The target was an HTH DtxR-type domain-containing protein from unclassified Candidatus Riflebacteria: MTFRPKNAKVLLIELYSSNKTFKGAIMIKQLSTTAEDYLVTIYNLEKSKKVARSKDIVEMQQVAKSTVTAALKFLSGKKLINYEPYAPITLTDEGMKRAKQLCLRKTAIRDFLTNIMLLSPEQADTTADSMEHCMEPAVLRRFVCFMTFFKDKWRSQSGPINEFKEFISSEQHARDCGECLDRYARTLGL

The starting design was an 89-residue minibinder: MDEEEAEEIMMKFMEKFTDPGDDPEDLREAVEFFKENQLVELHGEAHKKAKEEGMSDEEIEDVMMEVLLVMYHMYSEWRKENREEEEEE

The predicted pose of the binder on its target:
Amino acid sequence: MTFRPKNAKVLLIELYSSNKTFKGAIMIKQLSTTAEDYLVTIYNLEKSKKVARSKDIVEMQQVAKSTVTAALKFLSGKKLINYEPYAPITLTDEGMKRAKQLCLRKTAIRDFLTNIMLLSPEQADTTADSMEHCMEPAVLRRFVCFMTFFKDKWRSQSGPINEFKEFISSEQHARDCGECLDRYARTLGL
Amino acid sequence: MDEEEAEEIMMKFMEKFTDPGDDPEDLREAVEFFKENQLVELHGEAHKKAKEEGMSDEEIEDVMMEVLLVMYHMYSEWRKENREEEEEE
């Protein structure tokens, strides 16, 4: 079983290093997350009171202009953005819908990690990006559904959350998750 | 697939996604980077495999452009490192 990489560089390295991986070429979901990052960048630029322009994207992504051009023409060909050279970039209705969904997914995962799993915001930010990149869309949807269900049930019943806070704050837990893993493995007969 | 065949495939996709205003030197530098790092072959292998899996032409285009976009990002990282080294001299 192969972990899906977080970024373009890691994905290419995995594709290159695996002799049997035309699953690697078909791991399109990871490659599509690169294009999705540009879509979200455009969305955020439109939202932040300025018009999205190629130069702004070059600055935010810190990549060569030719790289940005390739991404913009790809998104335009998918009818997610309106792109003309030297003109402002705007989202289509479908592009806006897609960008909002991507942003909401990251926000939901981040919220679960901080407010239910009680991780620090910094840990949650790093982890949320990785989780979104490595999940198939159907798997991610089910995970969001579970997080929503769990949030509604657990947070409105504050006792279990407080008990979890005390559990992870115990002296034994402060050293590592090792004992929790052993206990869990025993429930599986391992 | 030989290297010339893979390069022809890559160049066709690159042309689709290049603006007239793009700097020709940047594009040539990117192609040289792709050749020196065996990325032309990787792109060609992905194309061959996508066809073997029976993907539609639209699906193949999506795969090939996504791979190419990743290659461009690797070029951008390499370019950034090389230009920083030139400034330090």

The site was mostly helical. The binder's fourth helix lay across the target's Tyr38, Thr67, Ala70 and Phe74, while a binder loop reached the target's Thr69, Lys73 and Tyr83. Every structure and outcome here was computed, and none was measured in an experiment.

We began with G21I, A46I and H73S. In the binder, Gly21 grazed the target's Tyr86, Ala46 had no steady partner, and His73 hydrogen-bonded to the target's Tyr38 and touched its Thr67. Predicted binding was judged far worse than the starting design's. No reliable pose emerged, leaving the cause open.

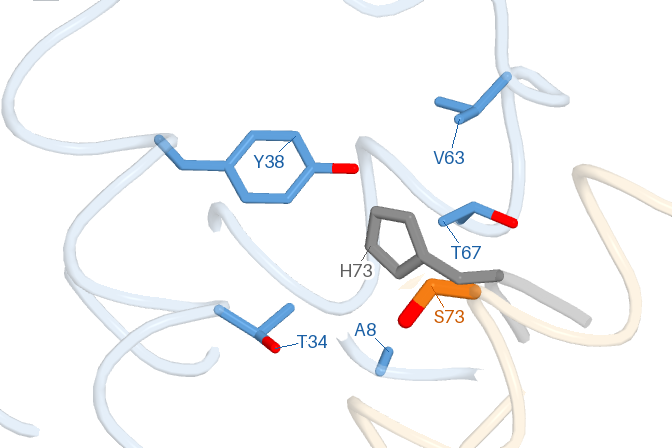
H73S overlaid on the earlier pose near the target's Tyr38 and Thr67, with the old side chain gray, the new one orange and target residues blue. In every panel, a dashed line is a polar contact in that particular model; the description keeps to bonds found in a majority of the models.

Next came T18P, E53R and S76A. Thr18 brushed the target's Lys73, Glu53 had no regular contact, and Ser76 hydrogen-bonded to the target's Thr67 and Ala64 backbone. This mutant showed sharply reduced predicted binding. Its placement was uncertain. Removing the serine hydroxyl may have hurt, as may proline's constraint on the loop.

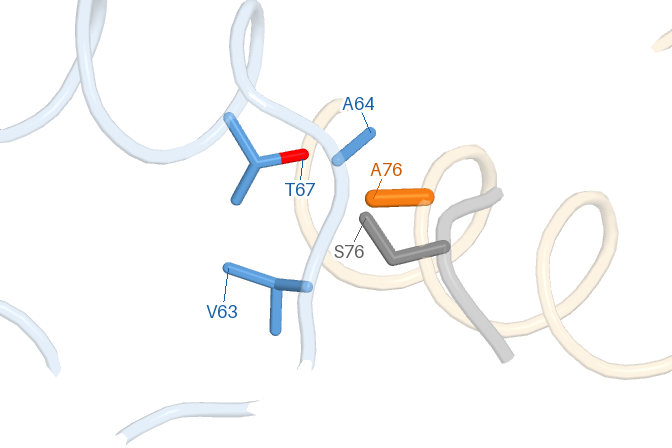
S76A overlaid on the earlier pose beside the target's Val63, Ala64 and Thr67.

L42F changed a leucine resting on the target's Leu15, and M74N a methionine without a steady partner. With both applied, binding was predicted to be reduced. Phe42 reached the target's Leu15, Tyr16 and Asn19, and Asn74 its Ile26, but the binder shifted and lost Asp22's hydrogen bond to the target's Thr69. The new contacts apparently did not compensate.

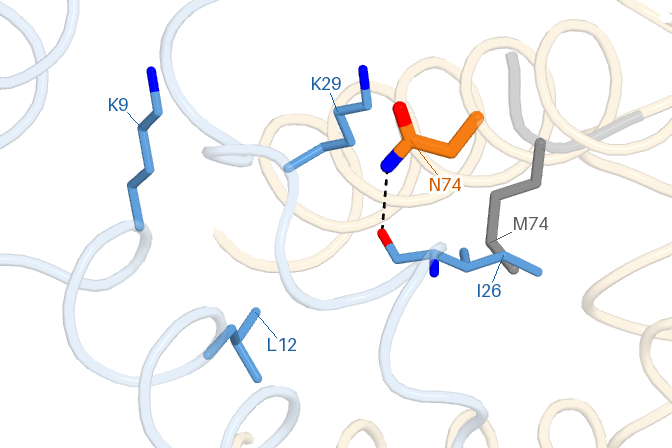
M74N with the target's Leu12, Ile26 and Lys29.

T18Q and H73Y revisited the residues facing the target's Lys73 and Tyr38, respectively. Modelled binding under these edits was impaired. Gln18 gained a backbone hydrogen bond with the target's Lys73, but the pose moved and Tyr73 lay against the target's Gln30 instead. The larger ring perhaps did not fit histidine's place.

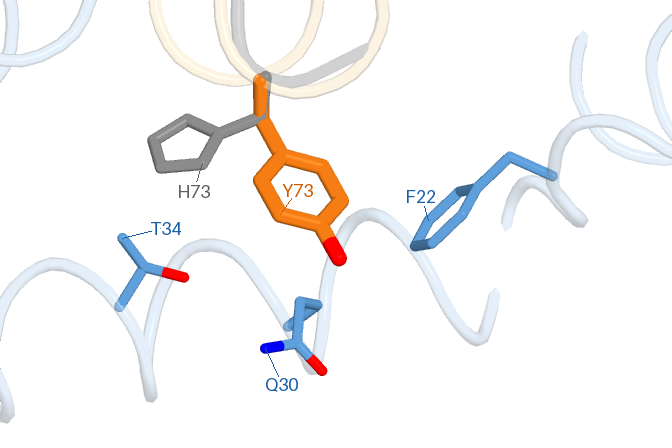
H73Y near the target's Gln30 and Thr34, with the old binder overlaid on the new pose.

D19E and D62E lengthened acids paired with the target's Lys73 and Lys78, while M74L replaced the unpartnered methionine. With these in place, the binder appeared in the model to match the working design, still the starting sequence. Glu19 lost its salt bridge, Glu62 kept its own, and Leu74 met the target's Ile26 and Met27. Gains and losses may have cancelled.

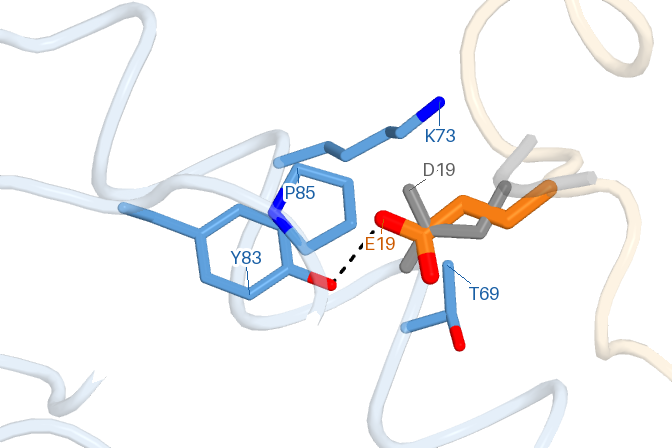
D19E among the target's Thr69, Lys73, Tyr83 and Pro85.

E53F and V70F put rings at the unengaged Glu53 and at Val70, which skimmed the target's Leu12 and Leu31. Introduced into the working design, they produced essentially no change in predicted binding. The rings settled on the target's Pro5 and Leu31, respectively, possibly offsetting His73's lost contact with the target's Tyr38.

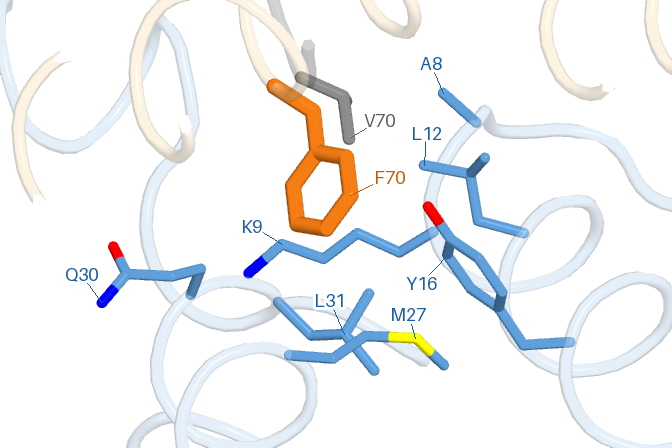
V70F near the target's Leu12, Met27 and Leu31.

M55I and M74I replaced methionines that had no lasting target contact. Predicted binding was judged about equivalent. In a shifted pose, Ile55 touched the target's Ala8 and Ile74 its Phe22. Position 74 seemed to accept different hydrophobic shapes.

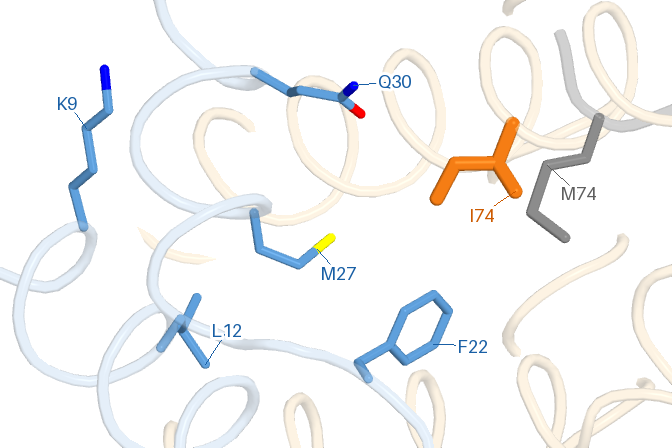
M74I near the target's Phe22, Met27 and Gln30.

Q38F and A46L enlarged Gln38 and Ala46, neither steadily touching the target. The mutant showed greatly reduced predicted binding. There was no dependable pose to explain why, although extra bulk at position 46 had now twice accompanied a large loss.

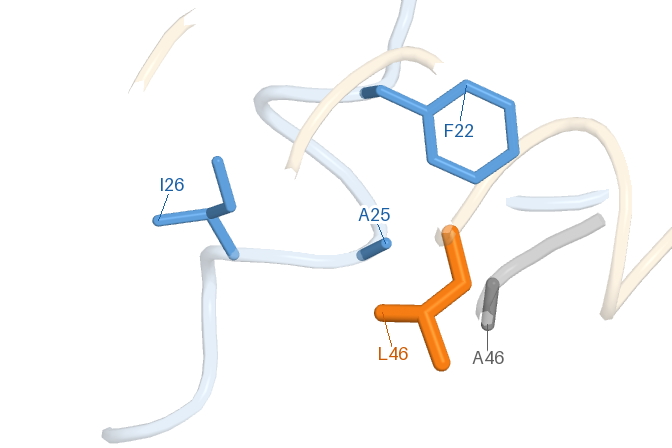
A46L overlaid on the earlier pose near the target's Phe22, Ala25 and Ile26.

Then came Y72M and H73Q. Tyr72 lay on the target's Ser66, Thr67 and Ala70, and His73 bonded to its Tyr38. With both applied, binding was predicted to be enhanced, and this became the working design. Met72 retained the backbone hydrogen bond with the target's Thr67. Gln73 kept the bond to the target's Tyr38 and added packing on its Thr34. Flexible side chains may have seated the helix better than rings, though neither edit was tested alone.

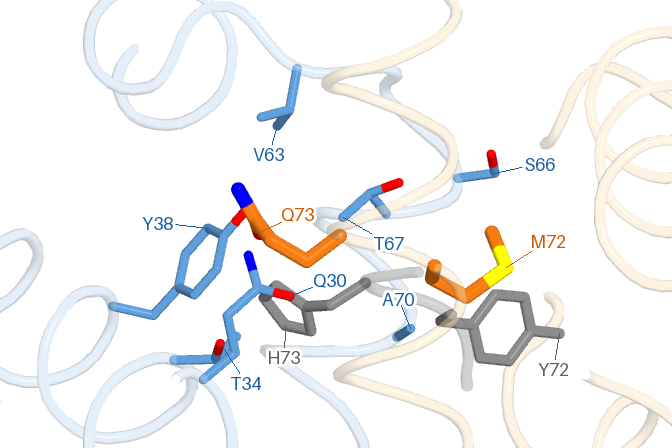
Y72M and H73Q with the target's Thr34, Tyr38, Ser66 and Thr67.

E53A and E66K removed acids from that design. Glu53 now touched the target's Arg4 and Pro5, close to the like-charged Glu14, while Glu66 lay against the target's Ala8, Leu31 and Phe74. Modelled binding under this pair was impaired. Ala53 kept only the target's Pro5, and Lys66 only its Phe74. Lost contacts, or added positive charge near a lysine-rich surface, probably outweighed any relief of repulsion.

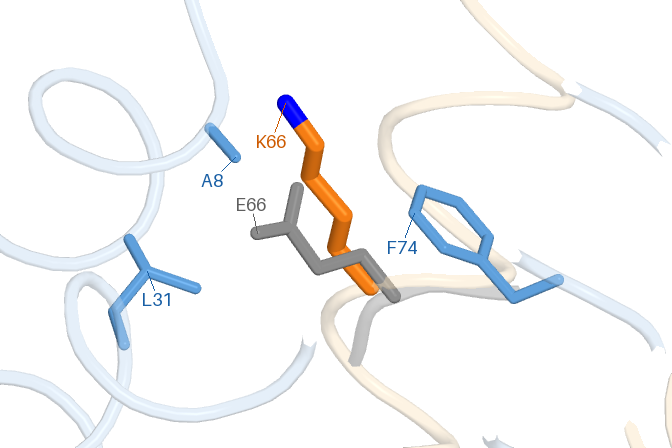
E66K with the target's Ala8, Leu31 and Phe74.

D22G, A46I and Y75N followed. Asp22 bonded to the target's Lys65 and Thr69, Ala46 lightly touched its Leu11, Leu12 and Leu15, and Tyr75 grazed its Ala64, Ser66 and Thr67. With these in place, the binder appeared in the model to fall far short of the working design. The pose shifted, Ile46 met the target's Leu15 and Tyr16, and Gly22 and Asn75 contributed little. Losing the loop's polar anchor and crowding position 46 were both plausible causes.

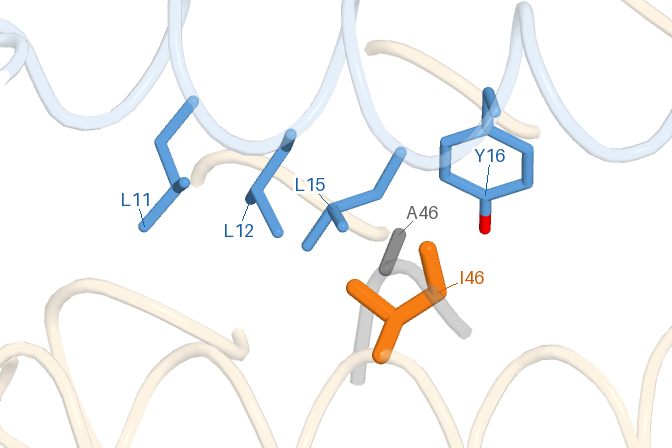
A46I with the target's Leu11, Leu12, Leu15 and Tyr16.

We then saw F17L, Y75W and K80R. Phe17 rested on the target's Ala70, Lys73 and Phe74, Tyr75 only skirted the surface, and Lys80 hydrogen-bonded to the target's Gln62. Introduced into the working design, they produced a predicted gain in binding and were all carried forward. Leu17 kept the same partners, Trp75 rested on the target's Ala64, and Arg80 lay along its Gln62, bonding to the backbone. Closer coverage of that target loop may have helped, but the credit could not be divided.

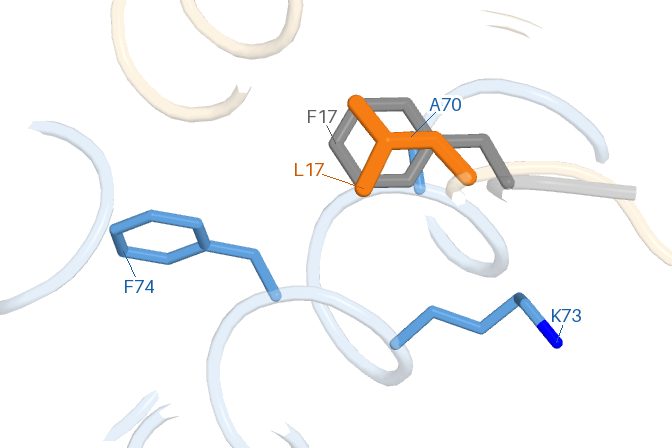
F17L against the target's Ala70, Lys73 and Phe74.

D62E again lengthened the acid paired with the target's Lys78, and V63S changed a valine touching its Asn7 and Ala8. Predicted binding was judged roughly equal to the new working design's. Glu62 kept the salt bridge and reached the target's Phe74, while Ser63 retained only its Ala8. Either acid seemed adequate at position 62.

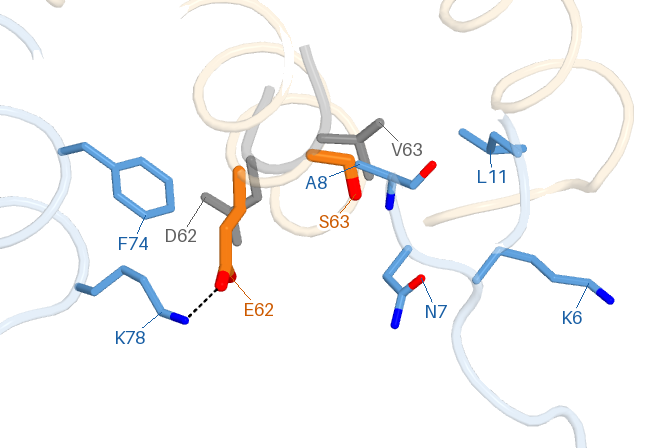
D62E and V63S with the target's Asn7, Ala8, Phe74 and Lys78.

L42Q and M65S made polar substitutions where Leu42 now touched the target's Met27 and Met65 its Phe74. The mutant showed practically unchanged predicted binding. Gln42 turned to the target's Tyr16 and Ser65 still met its Phe74, suggesting that neither position demanded a large hydrophobic group.

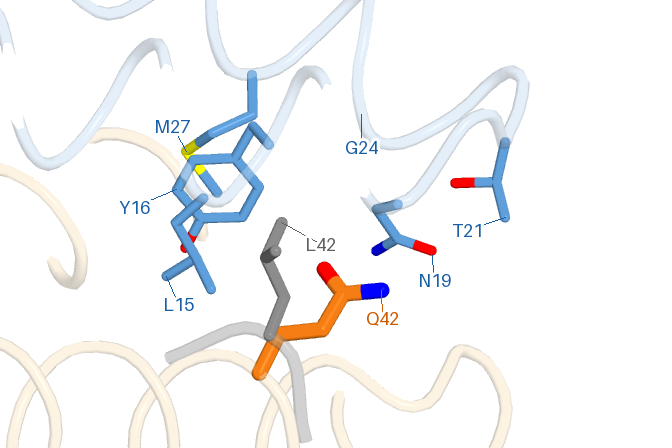
L42Q near the target's Leu15, Tyr16 and Met27.

A50I, M72L and S76M came together. Ala50 brushed the target's Leu11, Met72 lay on its Ser66 and Thr67, and Ser76 bonded to its Ala64 and Thr67. With these applied, binding was predicted to drop steeply. Ile50 pressed on the target's Leu11, but Leu72 scarcely made contact, and Met76 packed without hydrogen bonding. The lost bonds at positions 72 and 76 likely mattered more than the added hydrophobic surface.

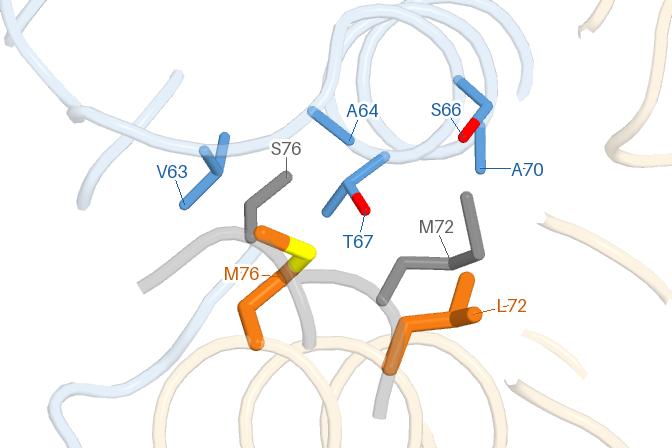
M72L and S76M with the target's Val63, Ala64, Ser66 and Thr67.

L39V shortened a leucine skimming the target's Lys23 and Met27, and V63Y enlarged the valine on its Asn7 and Ala8. Modelled binding under these edits was broadly preserved. Val39 had no steady partner, and the binder shifted, bringing Tyr63 to the target's Thr21 and Glu66 to its Ser32. New contacts seemingly replaced old ones.

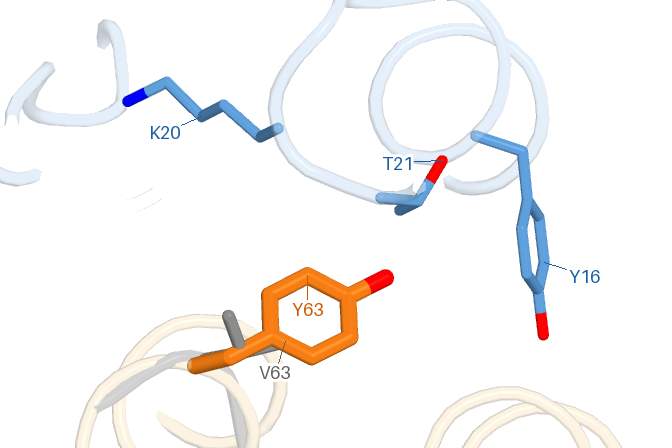
V63Y near the target's Tyr16, Lys20 and Thr21, with the old binder overlaid on the new pose.

The best design overall carried F17L, Y72M, H73Q, Y75W and K80R. It had a confidently modelled interface and was predicted to bind far better than the start: MDEEEAEEIMMKFMEKLTDPGDDPEDLREAVEFFKENQLVELHGEAHKKAKEEGMSDEEIEDVMMEVLLVMMQMWSEWRRENREEEEEE

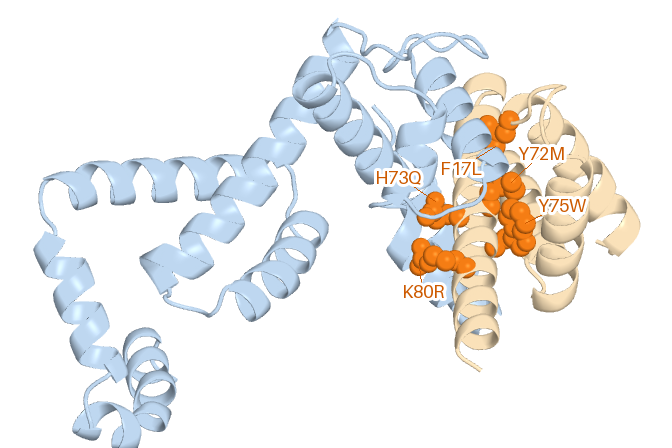
The final complex, with the target pale blue, the binder pale orange and side chains that differ from the start as orange spheres.

So what did this target want? The predictions favored a fourth helix combining hydrophobic packing with well-placed polar groups. Binder Leu69, together with Leu17 from the first helix, covered the target's Ala70 and Phe74, while Val70, Met71 and Met74 covered its Met27. Flexible Met72 and small, hydroxyl-bearing Ser76 held the target's Thr67, and the amide of Gln73 met its Tyr38, though comparable mutants managed without a bond there. Bulky Trp75 and long, basic Arg80 suited the loop containing the target's Gln62 and Ala64. At the edges, acids at binder positions 19, 22 and 62 met the target's Lys73, Thr69 and Lys78, respectively.

The predictions tolerated variety at binder positions 42, 63 and 65. They argued against enlarging Ala46, replacing Ser76, stripping Asp22's side chain, reversing Glu66's charge, or placing leucine at 72 or serine or tyrosine at 73. Because edits always came in groups, each of those cautions remained an inference.